A tryptophan set in a short helix is the most distinctive residue of this site, a patch of two helical stretches and an adjoining loop on a DUF2237 domain-containing protein from Acinetobacter.

Target sequence: MSFHPDPKINRLNVFGEPLASCCFDPITGYFRNGFCHTATTDLGQHTMCAQMTSEFLNFSQKVGNDLITPVPEVGFSGLQPGDFWCICVTRWVEAYQAGQAPPVKIHACHQAVLSYVPLNVLMDYAI

Starting nanobody, numbered sequentially along the chain: QVQLVESGGGLVQPRGSLRLSCAASGFTSSILLMSWYRQAPGKEREMVSTIFFVFPGTNYSDSVKGRFTISRDNAKNTVYLHMNSLKPEDTAVYYCNALTRGGNPWGQGTQVTVSS

Structure prediction before any mutation:
Amino acid sequence: MSFHPDPKINRLNVFGEPLASCCFDPITGYFRNGFCHTATTDLGQHTMCAQMTSEFLNFSQKVGNDLITPVPEVGFSGLQPGDFWCICVTRWVEAYQAGQAPPVKIHACHQAVLSYVPLNVLMDYAI
Amino acid sequence: QVQLVESGGGLVQPRGSLRLSCAASGFTSSILLMSWYRQAPGKEREMVSTIFFVFPGTNYSDSVKGRFTISRDNAKNTVYLHMNSLKPEDTAVYYCNALTRGGNPWGQGTQVTVSS
């Protein structure tokens, strides 16, 4: 199952600039390196750097994307309002559809997001 | 699950037009966006156009801007690709794809051949 003919994944943000860091505390990213980097193995597309809100966290828990409850087995401490996290792009879209989408640190959102969300929509949520 | 069936492919002369259809069935309320991709012999599959269900707007690759138009009929759960000013380099198998909450299904593809 190859979905990427080029194994080199760029590190650019939605503006085509070098991807900014998302957060180091809590340390985030598919690779847990503080950036919303991605790879062909990142099936969830953890490419959006979002700032957690109470609304988004509660909504996410209700729809089966629990970001609140710690999972010590994999070093996940749970998120609080105000935390930044590299979230799955489809989870952001799901929340948007429900009126619960969180703001985004737009310079830390990977260019791959644009296949799922138009830039003008992201700019409306930029912080 | 969502199933996708493409139709409307065929043989067409250069500068001609063609309309492709992609009918979605199953759990269609889960669809967030739909896209057309194409793959020519010996080439990699490439995005052609996307229509967002959740957001207003569409997206096009540079190679098709101004010639192709993506649209949808919500009542029929069908997305269309209106292809105008066709060129031999548009010859490819065209695939429909949906991004859903539960997966990312593909259709089986429909052949478009623009004769020289």

All structures and outcomes here are computed predictions, and none has been tested experimentally. Mutations are always in the nanobody, and each mutant is compared with the baseline, the best design so far. The initial baseline has no reliably modelled position on the target.

With phenylalanine 55 to glutamine, in CDR2, predicted binding deteriorates. An aromatic ring gives way to a polar amide, but neither version docks convincingly, so contacts cannot explain the drop.

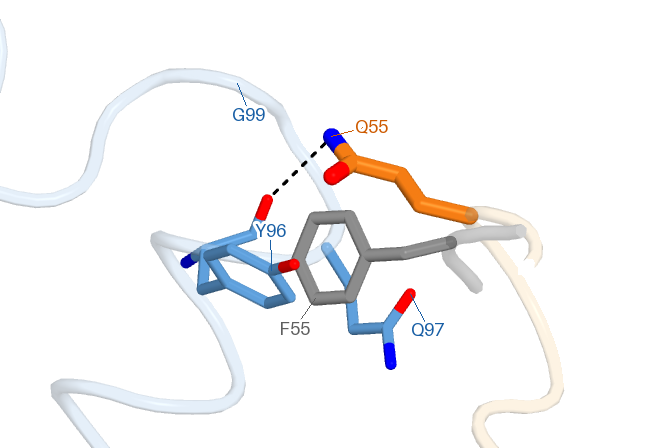
Phenylalanine 55 to glutamine near target Tyr96, Gln97 and Gly99, with the old binder laid onto the new pose (old side chain gray, new orange, target blue). These views use one predicted model apiece and draw its polar contacts as dashes; the description keeps to bonds found in a majority of the models.

For the valine 54 to proline mutant, next door in CDR2, modelled engagement wanes. Proline restricts the backbone and removes its amide hydrogen, though with docking uncertain before and after, the cause stays open.

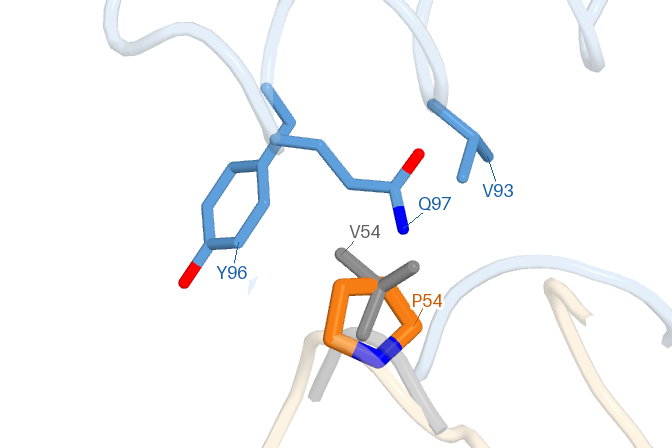
Valine 54 to proline, with target Val93, Tyr96 and Gln97.

In the valine 54 to leucine mutant, the predicted hold on the target is weaker. The side chain stays hydrophobic and grows by a carbon, and there is still no dependable interface to interpret.

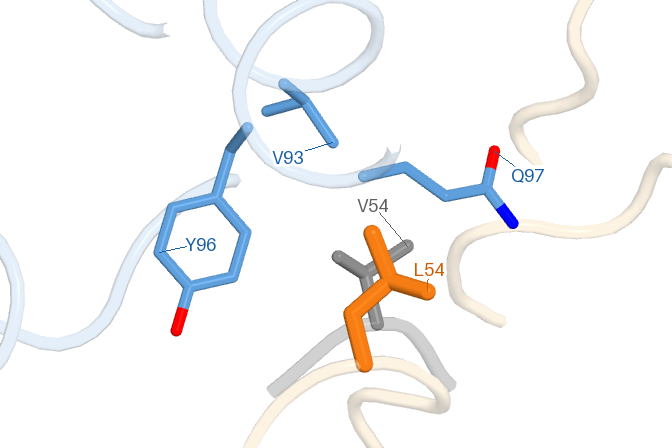
Valine 54 to leucine, with target Val93, Tyr96 and Gln97.

Changing phenylalanine 55 to tryptophan weakens computed binding. The larger ring system offers more surface to bury, yet the nanobody remains without a settled position.

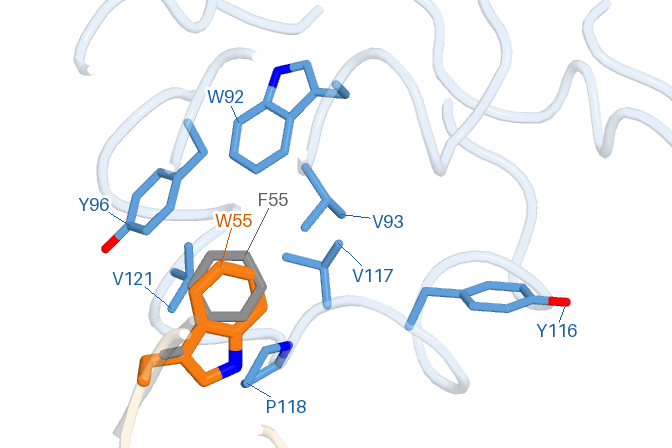
Phenylalanine 55 to tryptophan, with target Trp92, Val93, Tyr96 and Tyr116 among the residues drawn.

After leucine 32 to phenylalanine, in CDR1, predicted binding improves greatly. The nanobody now docks confidently, with Phe32 lying against target Thr90, Val93, Glu94 and Gln97. These residues form one face of a helix, and a broad, flat ring plausibly spans its turns better than leucine can, covering Val93 and the carbon portions of its polar neighbours. This mutant becomes the baseline.

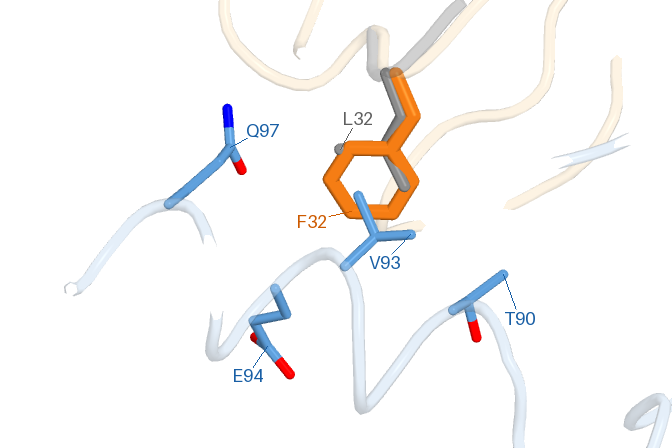
Leucine 32 to phenylalanine, with target Thr90, Val93, Glu94 and Gln97.

For valine 54 to histidine, modelled engagement falls sharply. In the baseline, Val54 nestles against target Val93, Tyr96 and Gln97, whereas the mutant has no trustworthy docking. A bigger, more polar ring probably fits that spot poorly.

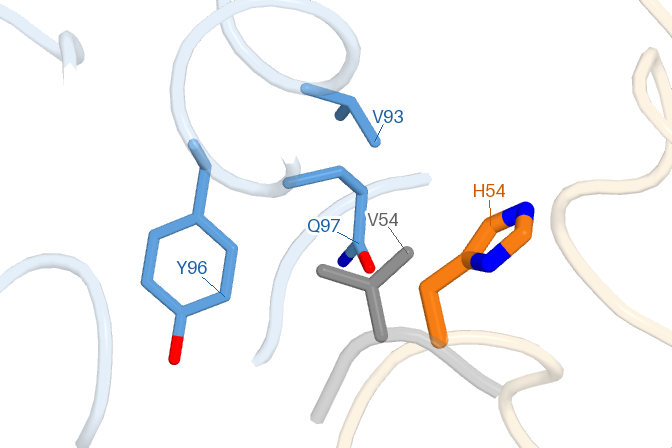
Valine 54 to histidine, with target Val93, Tyr96 and Gln97.

In the valine 54 to methionine mutant, the predicted hold is much weaker. The defined interface is lost again, including the packing on target Val93, Tyr96 and Gln97. Methionine is nonpolar, so greasiness alone is not enough. Together with the proline, leucine and histidine results, this suggests that valine's short, branched shape matters.

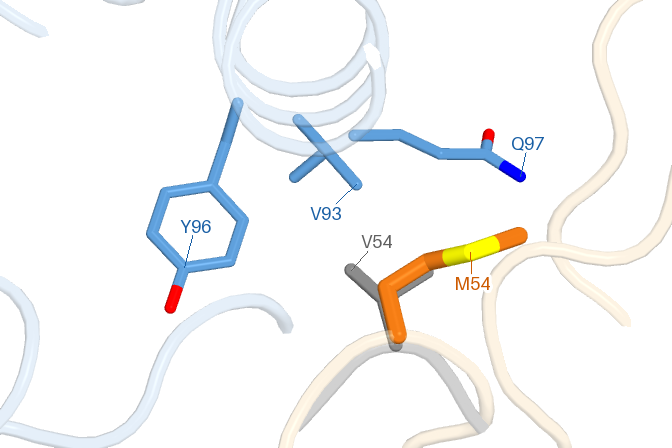
Valine 54 to methionine, with target Val93, Tyr96 and Gln97.

Changing threonine 28 to isoleucine, in CDR1, has essentially no effect on computed binding. Neither side chain makes lasting contact with the target. Elsewhere, the hydrogen bond from nanobody Asn59 to the backbone of target Leu114 disappears at no evident cost. The baseline keeps Thr28.

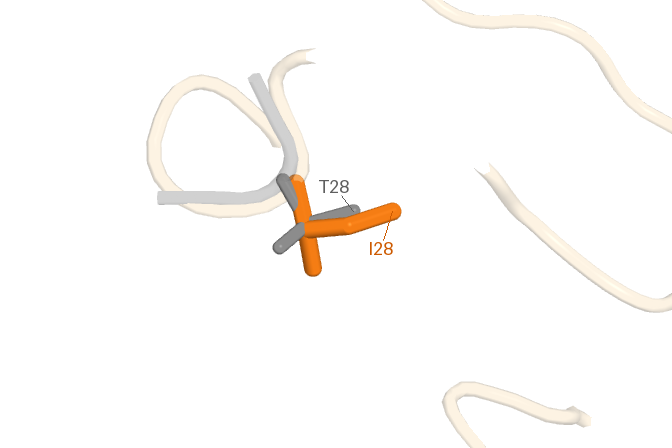
Threonine 28 to isoleucine, with no target residue close enough to draw.

With phenylalanine 32 to threonine, predicted binding deteriorates badly. Where the ring covered target Thr90, Val93, Glu94 and Gln97, threonine only grazes Val93 and Gln97. The nanobody shifts, and its Asn59 loses the hydrogen bond to target Leu114. A small polar side chain apparently leaves too much of the helix uncovered.

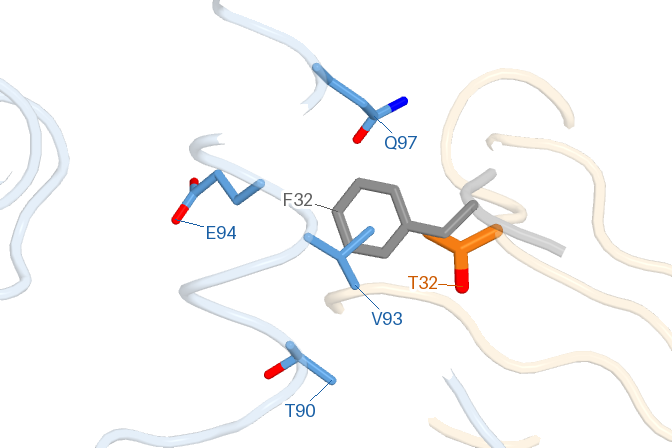
Phenylalanine 32 to threonine, with target Thr90, Val93, Glu94 and Gln97.

For proline 56 to threonine, in CDR2, modelled engagement persists about unchanged. Both residues merely brush target Pro118, so this looks like a rim position where proline's rigidity is dispensable. Pro56 stays.

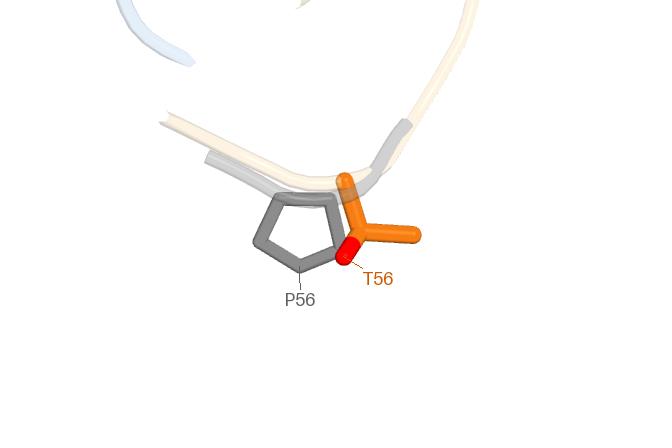
Proline 56 to threonine, with no target residue close enough to draw.

In the arginine 101 to isoleucine mutant, in CDR3, the predicted hold is much the same. Arg101 rests on target Glu94 and forms a salt bridge with it. Isoleucine gives up the charge pairing but lies against target Thr90, Arg91 and Glu94. The added packing may offset the loss, or the salt bridge may be worth little, as is common near solvent. Arg101 is retained.

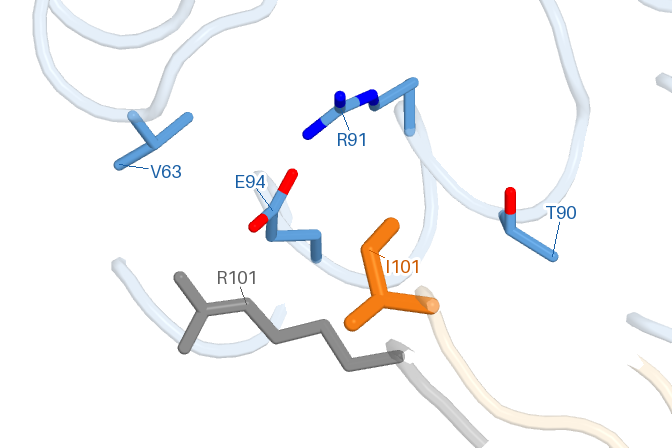
Arginine 101 to isoleucine, with target Val63, Thr90, Arg91 and Glu94.

Changing methionine 34 to isoleucine, in CDR1, leaves computed binding comparable. Neither residue touches the target consistently. Nanobody Arg101 gains a hydrogen bond to target Gln97 while nanobody Asn59 loses its bond to target Leu114, with no net benefit, and Met34 remains.

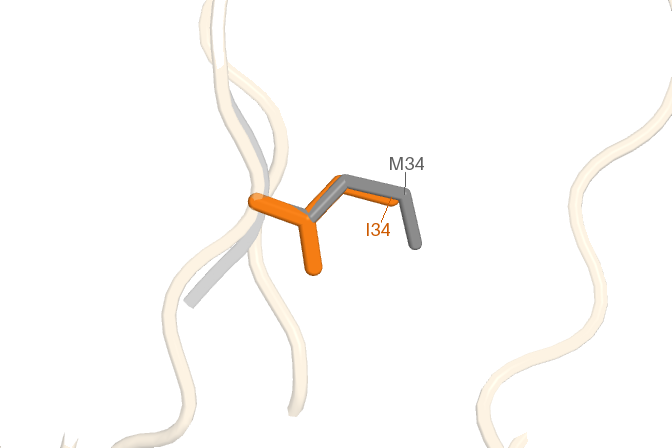
Methionine 34 to isoleucine, with no target residue close enough to draw.

After phenylalanine 55 to tyrosine, predicted binding deteriorates severely. The baseline's Phe55 sits in a hydrophobic pocket of target Trp92, Val93, Tyr96, Val117, Pro118 and Val121, but the mutant cannot be placed with confidence. The only addition is a hydroxyl, which may lack room or a hydrogen-bonding partner there. A snug, nonpolar pocket would also fit the glutamine and tryptophan results, although those mutants had no reliable docking to begin with.

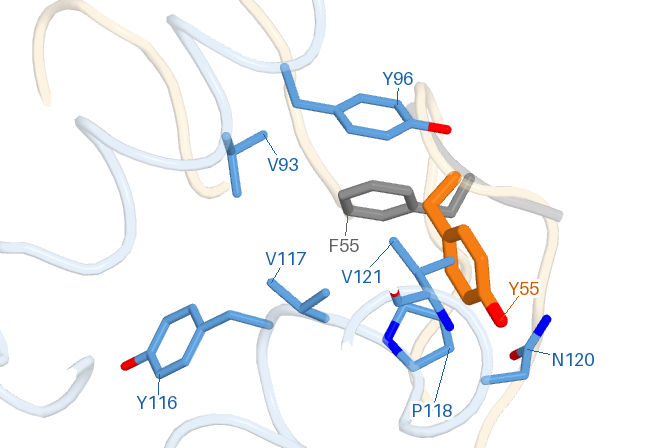
Phenylalanine 55 to tyrosine, laid onto the earlier design's pose, with target Val93, Tyr96, Val117, Pro118 and Val121 among the residues drawn.

For leucine 99 to tyrosine, in CDR3, modelled engagement drops steeply. Leu99 fits against target Thr90 and Tyr116, and with tyrosine no credible docking survives. The long, rigid side chain is probably too bulky for that space.

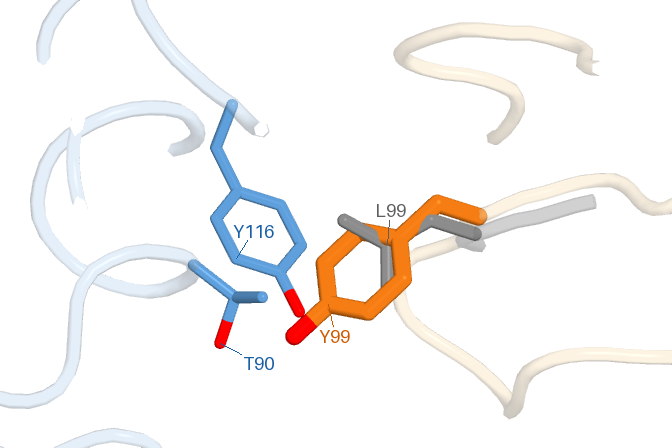
Leucine 99 to tyrosine, with target Thr90 and Tyr116.

In the leucine 99 to isoleucine mutant, the predicted hold is much stronger. Ile99 keeps the contact with target Tyr116 and lets go of Thr90. Meanwhile, nanobody Arg101 gains a hydrogen bond to target Gln97, and nanobody Phe55 no longer packs against target Trp92. These changes do not readily explain so large a gain, since the same hydrogen bond appeared in the Ile34 mutant without an overall benefit. Branching closer to the backbone may simply seat CDR3 better. Ile99 joins Phe32 in the baseline.

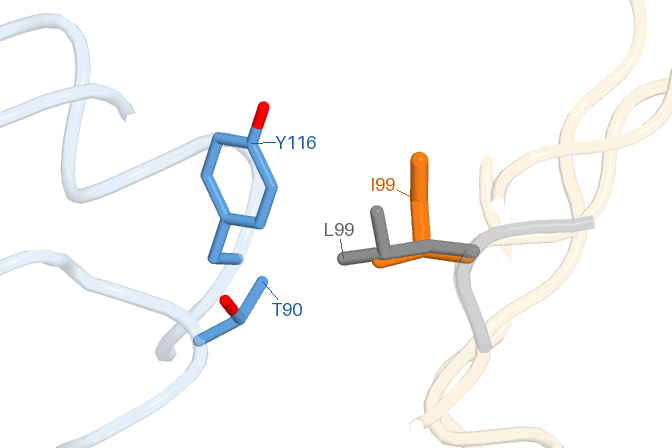
Leucine 99 to isoleucine, with target Thr90 and Tyr116.

Changing phenylalanine 55 to leucine greatly weakens computed binding. Leucine still meets target Val93, Tyr96, Val117 and Pro118 but falls short of Val121, which nanobody Pro56 now touches instead. Nanobody Phe32 also loses contact with target Gln97. Leucine seems to underfill the pocket, so of the side chains tried, only phenylalanine appears to combine the size and nonpolar character it calls for.

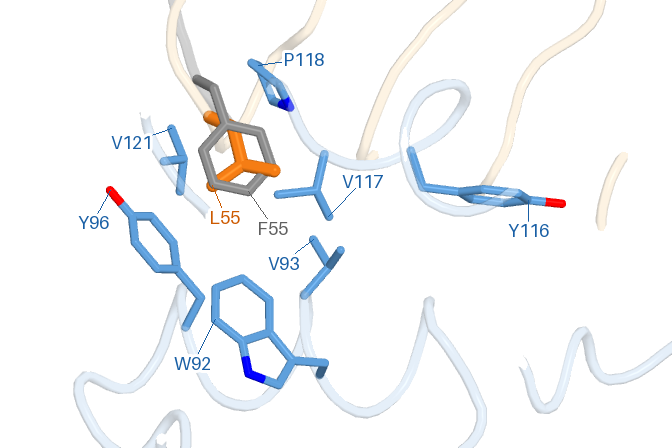
Phenylalanine 55 to leucine, with target Val93, Tyr96, Val117, Pro118 and Val121 among the residues drawn.

With phenylalanine 32 to isoleucine, predicted binding deteriorates sharply. Isoleucine holds on to target Thr90 and Val93 but misses Glu94 and Gln97. As with leucine and threonine, the likely shortcoming is that a smaller side chain cannot match the ring's reach along the helix.

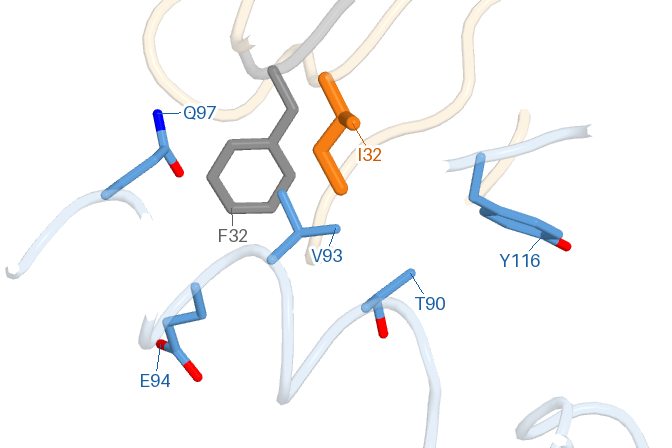
Phenylalanine 32 to isoleucine, with target Thr90, Val93, Glu94, Gln97 and Tyr116.

The best design overall carries leucine 32 to phenylalanine and leucine 99 to isoleucine. It has a confidently modelled interface and is predicted to bind far better than the starting nanobody.

Final sequence: QVQLVESGGGLVQPRGSLRLSCAASGFTSSIFLMSWYRQAPGKEREMVSTIFFVFPGTNYSDSVKGRFTISRDNAKNTVYLHMNSLKPEDTAVYYCNAITRGGNPWGQGTQVTVSS

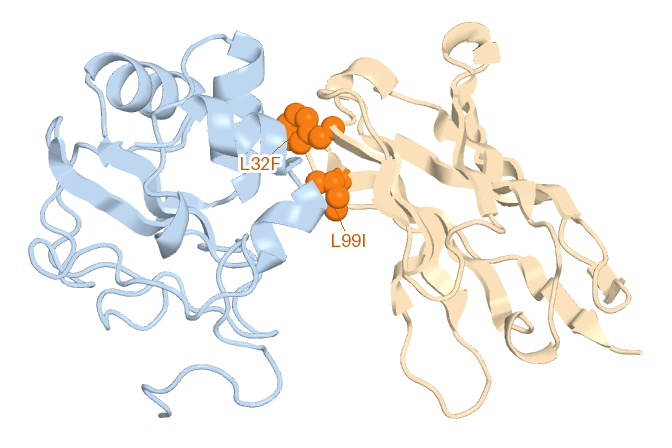
The whole final complex, with the target pale blue, the nanobody pale orange and the side chains that differ from the start as orange spheres.

For this target, the predictions favor closely fitted hydrophobic side chains. On the nanobody, that means phenylalanine at 32 to span the target's helix from Thr90 to Gln97, and compact valine at 54 against target Val93, Tyr96 and Gln97. Position 55 does best with phenylalanine in the pocket of target Val93, Tyr96, Val117, Pro118 and Val121, and position 99 with isoleucine against target Tyr116. Nanobody Leu33 also rests on that tyrosine, and Phe52 covers target Ser115, Tyr116 and Pro118, though neither was varied.

Polar contacts look more negotiable. The design has hydrogen bonds from nanobody Asn59 to the backbone of target Leu114 and from nanobody Arg101 to target Gln97, but each comes and goes among mutants with comparable predicted binding. Nanobody positions 28, 34, 56 and 101 each tolerate the one replacement tried. What the predictions argue against is a smaller side chain at 32, proline or anything larger than valine at 54, tyrosine's bulk at 99, and shrinking, enlarging or adding polarity to the ring at 55.